# Fitting an antibody to cytidine deaminase

The target is cytidine deaminase, an enzyme that converts cytidine to uridine. The site is made mostly of loops, with neighboring helix and strand residues.

Target sequence: MSMKPEVQAQLIRAARAVRRHAYAPYSRYPVGAALLTRSGKIYTGVNVENAAFPSGMCAERVAVFKAVSDGERAFEAIVVVTENGGAPCGACRQVLAEFGTDLEVVVADASGAVVLETTLAELLPASFGPQSLPGAEEA

Starting antibody Fv: VH: QVQLVQSGAEVKKPGASVKVSCKAFGYTFTKYYMHWVRQAPGQGLEWVGWIIINLDLKRYAQKFQGRVTMTRDTSISTAYMELSRLRSDDTAVYYCARSDYDRGAGMDSWGQGTMVTVSS VL: DIQMTQSPSSVSASVGDRVTIACQASQYINGFLNWYQQRPGKAPQLLIYKASNLQSGVPSRFSGSGSGTDFTLTINSLQPEDFATYYCQQTYSYPKTFGGGTKLEIK

Backbone model:
């Protein structure tokens, strides 16, 4: 909401550009992501699918893993570009939530038109953690 | 040594606006966040919002959305908070406070506070 | 908004006592919990960041613990300068809410 339009456009362009490198032969659904850190760095990612589905990796997680590998752990915004503006999957939301839910989330379609502008907190169910698991409190 | 120096006390009428300044000393202003936190007399702390200085990105608590504007001037290492359409329940001490990302947004340096009194 | 509930709201204790203050988040906040001390008429000061990390210059008699939703600030061997109000704050989600405060008074 308070992100400058030029910064948002920059992230959308970065996510669109990297999206062409996605490896998505099974779904045919290439996704590009651009993650803005609070230090001002931008990290991109694309989905990398695998025939063994659990071994695949979403674009958002690739971007996060690159940022964390570079020592960045505070995130301001993530832009996700898909064909039709699909939102991040549940697993990707959980990985992002490890670093706080005060993250701006922007979803755009392939043309760069914004489909969704929200926060990670609004995309996640409440109380996601070890105490949310069945039987965790039994010990 | 890190220091945040705020502008002086203000007395305002309902409906007016106030702009509080916060000048930073002793650190690289653009590498930190600036929070604004208020405390009504005899009450607890309330987060108003923050500005990410290098990105010029602002986030406000919902109850202040539409009435608060946070800005900064990096050439003089100064952050500002402007609150408009003042009401009597905006009477409080307003603090600026900095944080970095390594401290989970812990506010490790605070200004001295600026008393804003709203009375008819 | 994530509500932060502190207990007790006040506590009376003597110099040398061990005091614990609890802070409970209404939702999971991982370890994104800070503790502040505020002496009368003064700005708050950071004591503990990310649940358990002691801020530089803060005496080692202060410690923090917890994760998820339940957090504790412990003061071992209370000193005269420790009589103040203590606030927890979560920074996991917007807005960055504070607890209601715990006033620690000399007995």
């Amino acid at each position: 909401m308070s992100m400058k339009p030029e910064v948002q456009a920059q992230l959308i362009r970065a996510a669109r550009a990297v999206r062409r490198h996605a490896y998505a032969p099974y779904s045919r659904y290439p996704v590009g992501a651009a993650l803005l850190t609070r230090s001002g760095k931008i990290y991109t990612g694309v989905n990398v699918e695998n025939a063994a589905f659990p071994s695949g990796m979403c674009a958002e997680r690739v971007a996060v893993f690159k940022a964390v590998s570079d020592g960045e752990r505070a995130f301001e915004a993530i832009v996700v570009v898909t064909e039709n503006g699909g939102a991040p999957c549940g697993a990707c939301r959980q990985v992002l939530a490890e670093f706080g839910t005060d993250l701006e989330v922007v979803v755009a379609d392939a043309s760069g038109a914004v489909v969704l502008e929200t926060t990670l907190a609004e995309l996640l169910p409440a109380s996601f953690g070890p105490q949310s698991l069945p039987g965790a409190e039994e010990a | 040594q890190v220091q945040l120096v705020q502008s002086g006390a203000e007395v305002k009428k309902p409906g007016a606006s106030v702009k509080v300044s916060c000048k930073a000393f002793g650190y690289t202003f653009t590498k930190y966040y600036m929070h604004w936190v208020r405390q009504a007399p005899g009450q607890g702390l309330e987060w108003v919002g923050w500005i990410i200085i290098n990105l010029d990105l602002k986030r406000y608590a919902q109850k202040f959305q539409g009435r608060v504007t946070m800005t900064r001037d990096t050439s003089i290492s100064t952050a500002y908070m402007e609150l408009s359409r003042l009401r009597s329940d905006d009477t409080a001490v307003y603090y600026c406070a900095r944080s970095d990302y390594d401290r989970g947004a812990g506010m490790d340096s605070w200004g001295q506070g600026t008393m804003v009194t709203v009375s008819s | 908004d994530i509500q932060m509930t502190q207990s007790p709201s006040s506590v009376s204790a003597s110099v040398g006592d061990r005091v614990t203050i609890a802070c409970q988040a209404s939702q999971y906040i991982n370890g994104f919990l800070n503790w502040y001390q505020q002496r009368p008429g003064k700005a708050p000061q950071l004591l503990i960041y990310k649940a358990s990390n002691l801020q530089s210059g803060v005496p080692s008699r202060f410690s923090g613990s917890g994760s998820g939703t339940d957090f504790t600030l412990t003061i071992n061997s209370l000193q005269p300068e420790d009589f103040a109000t203590y606030y927890c704050q979560q920074t996991y989600s917007y807005p960055k809410t504070f607890g209601g405060g715990t006033k620690l008074e000399i007995k």

Numbering runs sequentially along each chain, and antibody residues are marked heavy or light. The heavy chain initially covers target Arg38, Glu76 and the N-terminus, while the light chain lies along target Ala97 to Asp102. Every structure and binding effect here is computed rather than measured. Each round mutates the incumbent, the best design so far.

## Round 1

What do heavy L57H and K58L do? Heavy Leu57 rests against target Met3 and Glu76, while heavy Lys58 grazes target Ser2.

Predicted affinity is higher, and the variant becomes the incumbent. The histidine keeps the old contacts, reaches target Val7 and hydrogen-bonds to target Glu76, although heavy Leu55 loses target Leu36. Heavy Leu58 remains marginal. The added contacts may help, but neither mutation is tested alone.

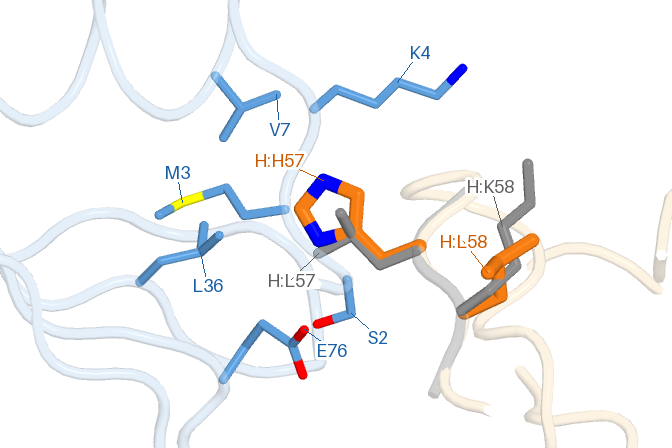
Heavy L57H and K58L near target Met3, Val7 and Glu76, with old side chains gray, new ones orange and target residues blue. Dashes in these pictures mark polar contacts in a single prediction; the text goes by what most predictions agree on, which may be fewer bonds.

## Round 2

How do heavy I52W and light K96N fare? Heavy Ile52 touches target Arg38. Light Lys96 lies near that arginine and forms a salt bridge with target Asp102.

The pair is computed to be strongly unfavorable and is dropped. No reliable pose emerges, so crowding by tryptophan and loss of the salt bridge are only possible causes.

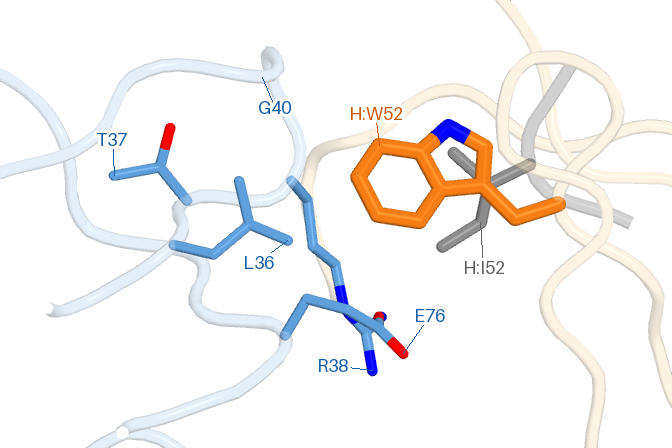
Heavy I52W beside target Leu36, Arg38 and Glu76.

## Round 3

What happens when heavy Y33F and light Y92F each remove a hydroxyl? Heavy Tyr33 leans on target Arg38. Light Tyr92 lies against target Ala97, Gly100 and Thr101, hydrogen-bonding to the alanine's backbone.

The variant is predicted to bind far more weakly, so the incumbent stays. Its placement is uncertain, and either hydroxyl could matter.

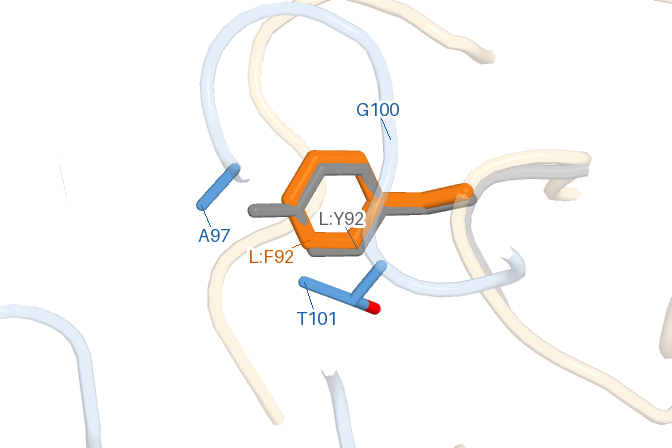
Light Y92F beside target Ala97, Gly100 and Thr101.

## Round 4

What if light Y92F comes with light Y94S? Light Tyr92 bonds to the backbone of target Ala97, while light Tyr94 hydrogen-bonds to target Arg38 and touches target Asp102.

This design is inferior by the score and is set aside. The phenylalanine loses target Ala97 but reaches target Phe128, and the serine bonds to target Asp102. The new contacts apparently fail to replace what the tyrosines supply.

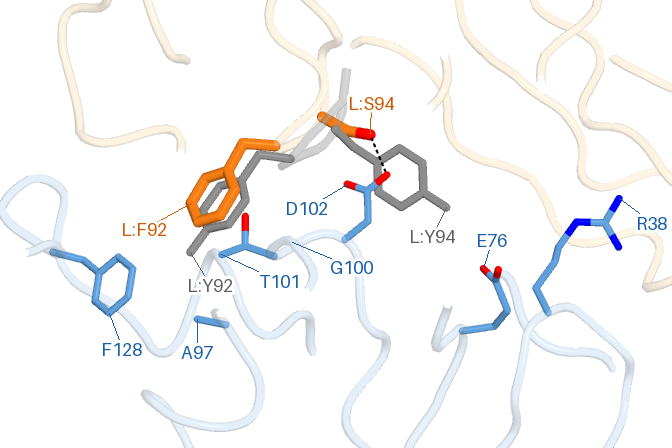
Light Y92F and Y94S among target Arg38, Ala97, Asp102 and Phe128.

## Round 5

Where do heavy I53P and H57S lead? Heavy Ile53 has no persistent target contact, whereas heavy His57 meets target Met3, Val7 and Glu76.

Predicted affinity is much lower, and the incumbent holds. The complex cannot be modelled confidently. Proline may distort the CDR-H2 loop, or serine may be too small to preserve the packing.

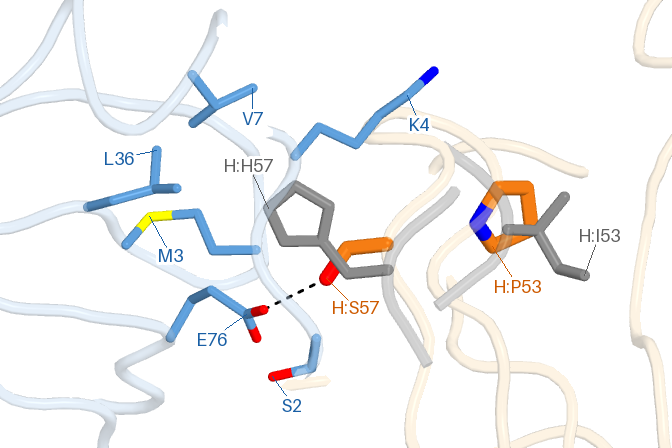
Heavy I53P and H57S with target Met3, Val7 and Glu76.

## Round 6

How does the site respond to heavy I52W and H57Y? Heavy Ile52 contacts target Arg38, and heavy His57 bonds to target Glu76 beside Met3 and Val7.

By the score the variant is far inferior, and it is discarded. It has no dependable pose. Both designs carrying heavy Trp52 fare badly, hinting at limited room, though each has another mutation.

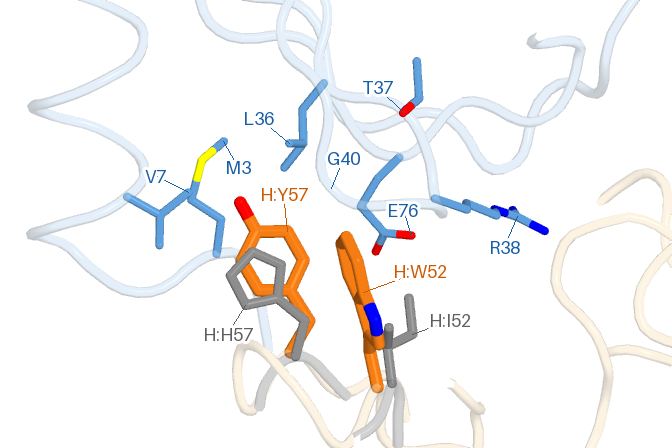
Heavy I52W and H57Y near target Met3, Arg38 and Glu76.

## Round 7

What follows from heavy H57L and A105D? Heavy His57 has its hydrogen bond to target Glu76, while heavy Ala105, in CDR-H3, makes no lasting contact.

The design is predicted to bind more tightly and becomes the incumbent. The leucine meets target Met3 and Glu76 without that bond. The aspartate forms a salt bridge with target Arg38, despite lying near target Asp102. Heavy Tyr101 shifts from target Arg38 and Ser39 toward Arg73 and Phe99, and light Tyr94 loses its bond to target Arg38. The salt bridge plausibly drives the gain, but it is not isolated.

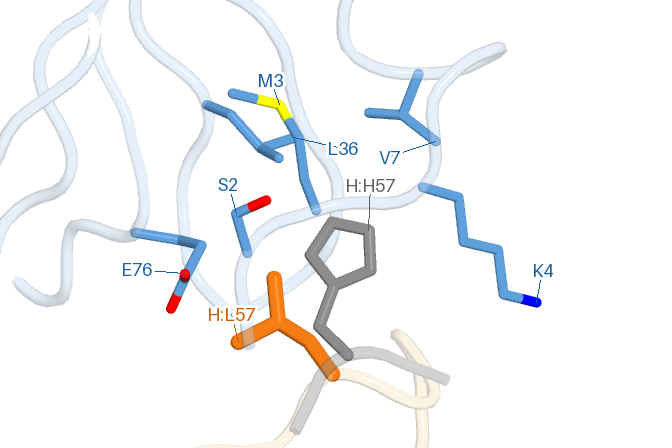
Heavy H57L beside target Met3, Val7 and Glu76.

## Round 8

What comes of heavy L57I with light Y92F? Heavy Leu57 touches target Met3 and Glu76, and light Tyr92 bonds to target Ala97.

Predicted affinity is essentially unchanged, and the incumbent remains. Isoleucine keeps the packing and adds target Ser2. Phenylalanine loses target Ala97 but retains the backbone bonds to target Thr101 and Asp102. That hydroxyl seems dispensable here, which casts suspicion on heavy Y33F in round 3.

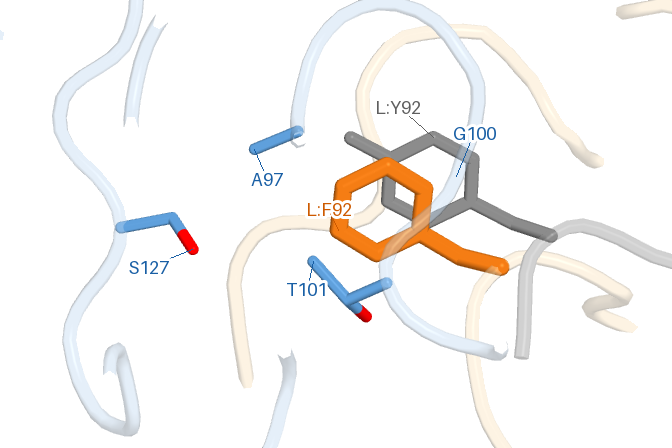
Light Y92F with target Ala97, Gly100, Thr101 and Ser127.

## Round 9

How does heavy Y33F combine with light Y92H? The heavy tyrosine sits against target Arg38, the light one against target Ala97, Gly100 and Thr101.

The combination is computed to be highly unfavorable and is not kept. No trustworthy pose explains why. Heavy Y33F is again suspect, but histidine may also be a poor substitute for the larger ring.

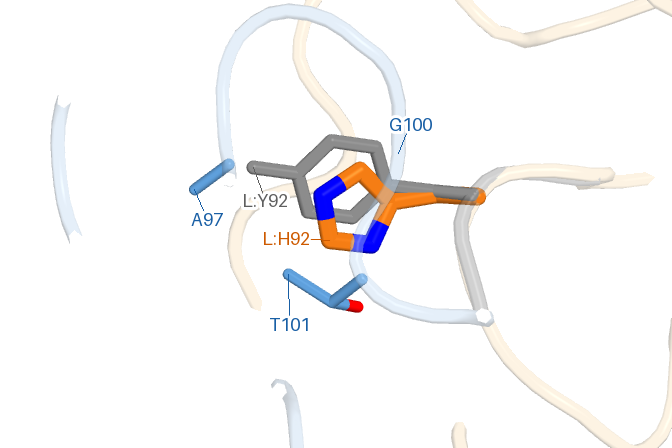
Light Y92H, laid onto the earlier design's pose, near target Ala97, Gly100 and Thr101.

## Round 10

What about heavy L57T and light Y94S? Heavy Leu57 contacts target Met3 and Glu76, and light Tyr94 rests on target Asp102.

The incumbent stands, as the variant is predicted to bind much more weakly. Its position is unresolved, but shrinking both side chains may remove too much packing surface.

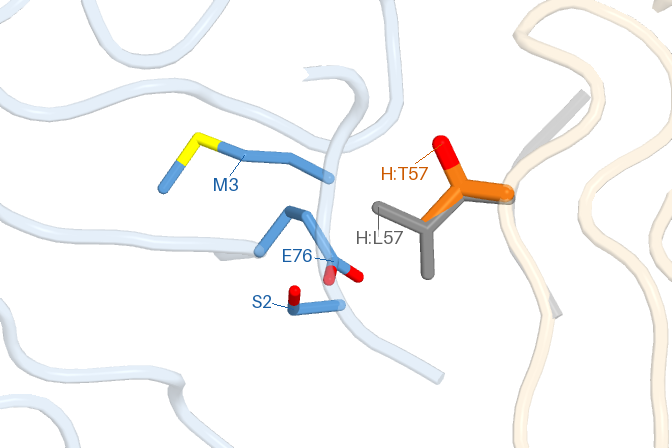
Heavy L57T, overlaid on the earlier design's pose, beside target Ser2, Met3 and Glu76.

## Round 11

What is the effect of heavy D105K and light Y94E? Heavy Asp105 pairs with target Arg38, while light Tyr94 touches target Asp102.

Predicted affinity is far lower, and both mutations are dropped. Although no reliable structure results, repulsion is a reasonable guess: lysine could face target Arg38, and glutamate target Asp102.

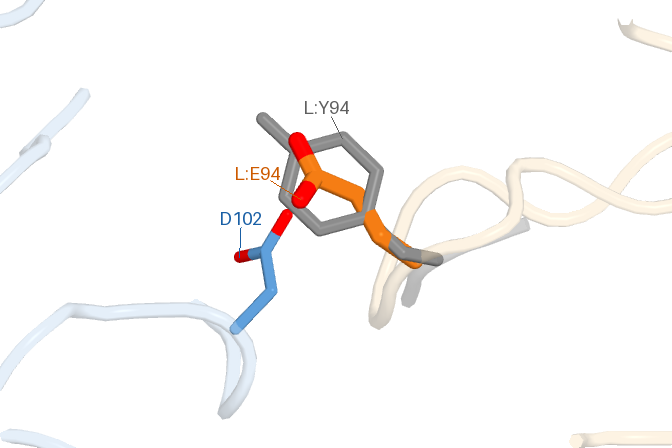
Light Y94E beside target Asp102.

## Round 12

How do heavy D105S and light Y92K compare with the incumbent? They replace the aspartate bridging to target Arg38 and the ring lying over target Ala97, Gly100 and Thr101.

The result is greatly inferior by the score, leaving the incumbent in place. The pose is uncertain, and losing the charge, the ring or both could be responsible.

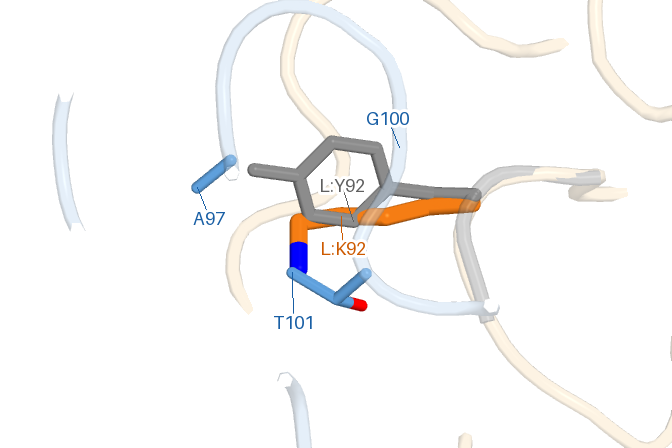
Light Y92K, placed on the earlier design's pose, near target Ala97, Gly100 and Thr101.

## Round 13

What do light T91N and S93N bring to CDR-L3? Light Thr91 only brushes target Asp102, and light Ser93 hydrogen-bonds to target Thr101.

The change is computed to be very unfavorable and is rejected. Light Asn91 stays marginal, light Asn93 touches target Thr101 without the hydrogen bond, and heavy Leu55 loses target Glu76. The missing bond may contribute, though these modest shifts do not clearly explain so large a drop.

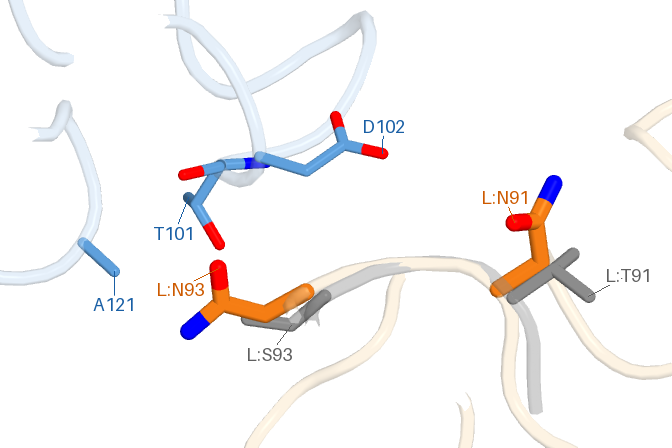
Light T91N and S93N with target Thr101, Asp102 and Ala121.

## Round 14

How do heavy N54Q and L58N turn out? Heavy Asn54 hydrogen-bonds to the backbone of target Arg38 and Ser39, and heavy Leu58 touches target Met1.

Superior by the score, this variant becomes the incumbent. The glutamine rests on target Ser39 without those bonds, and the new asparagine merely skims target Met1. The contacts do not explain the gain.

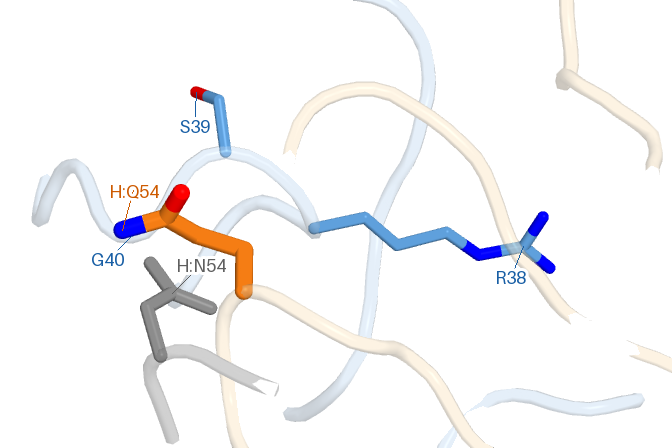
Heavy N54Q beside target Arg38, Ser39 and Gly40.

## What does this target want from a binder?

The best design overall comes from round 14 and differs from the start by heavy N54Q, K58N and A105D. Its predicted affinity is far higher than the start's, and its interface is modelled confidently.

Final sequence: VH: QVQLVQSGAEVKKPGASVKVSCKAFGYTFTKYYMHWVRQAPGQGLEWVGWIIIQLDLNRYAQKFQGRVTMTRDTSISTAYMELSRLRSDDTAVYYCARSDYDRGDGMDSWGQGTMVTVSS VL: DIQMTQSPSSVSASVGDRVTIACQASQYINGFLNWYQQRPGKAPQLLIYKASNLQSGVPSRFSGSGSGTDFTLTINSLQPEDFATYYCQQTYSYPKTFGGGTKLEIK

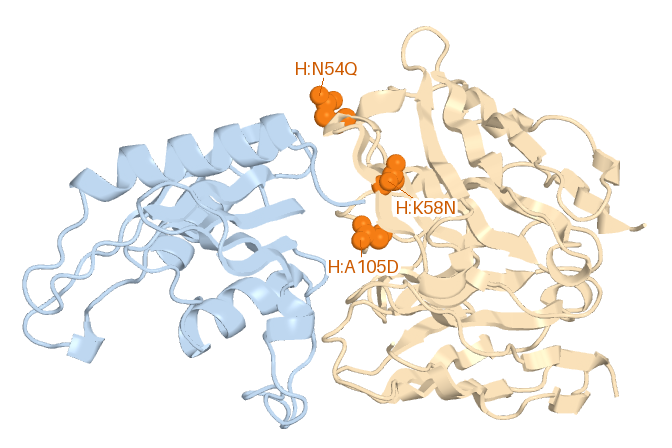
The whole final complex, with the target pale blue, the antibody pale orange and side chains that differ from the start as orange spheres.

The predictions favor complementary charges: heavy Asp105 against target Arg38, light Lys96 against target Asp102, heavy Asp56 against target Lys4 and heavy Arg59 against target Glu104, although the last two pairings are never varied. Heavy Tyr33, Trp50, Ile52 and Leu55 surround target Arg38, while heavy Tyr101 and light Phe32 meet target Phe99.

Along target Ala97 to Asp102, the favored pattern is tyrosine, or possibly phenylalanine, at light 92, a hydrogen-bonding serine at light 93 and tyrosine at light 94. Heavy 57 appears to suit a medium-sized side chain, such as leucine, isoleucine or histidine, against target Met3 and Glu76. Heavy Gln54 and Asn58 are favored together for unclear reasons.

The predictions disfavor designs that put tryptophan at heavy 52, remove the hydroxyl of heavy Tyr33, shrink heavy 57 to serine or threonine, replace light Tyr94, or give up the salt bridges to target Arg38 and Asp102. The same holds for histidine or lysine at light 92 and asparagines at light 91 and 93. Because every round pairs its mutations, each single-position preference remains an inference.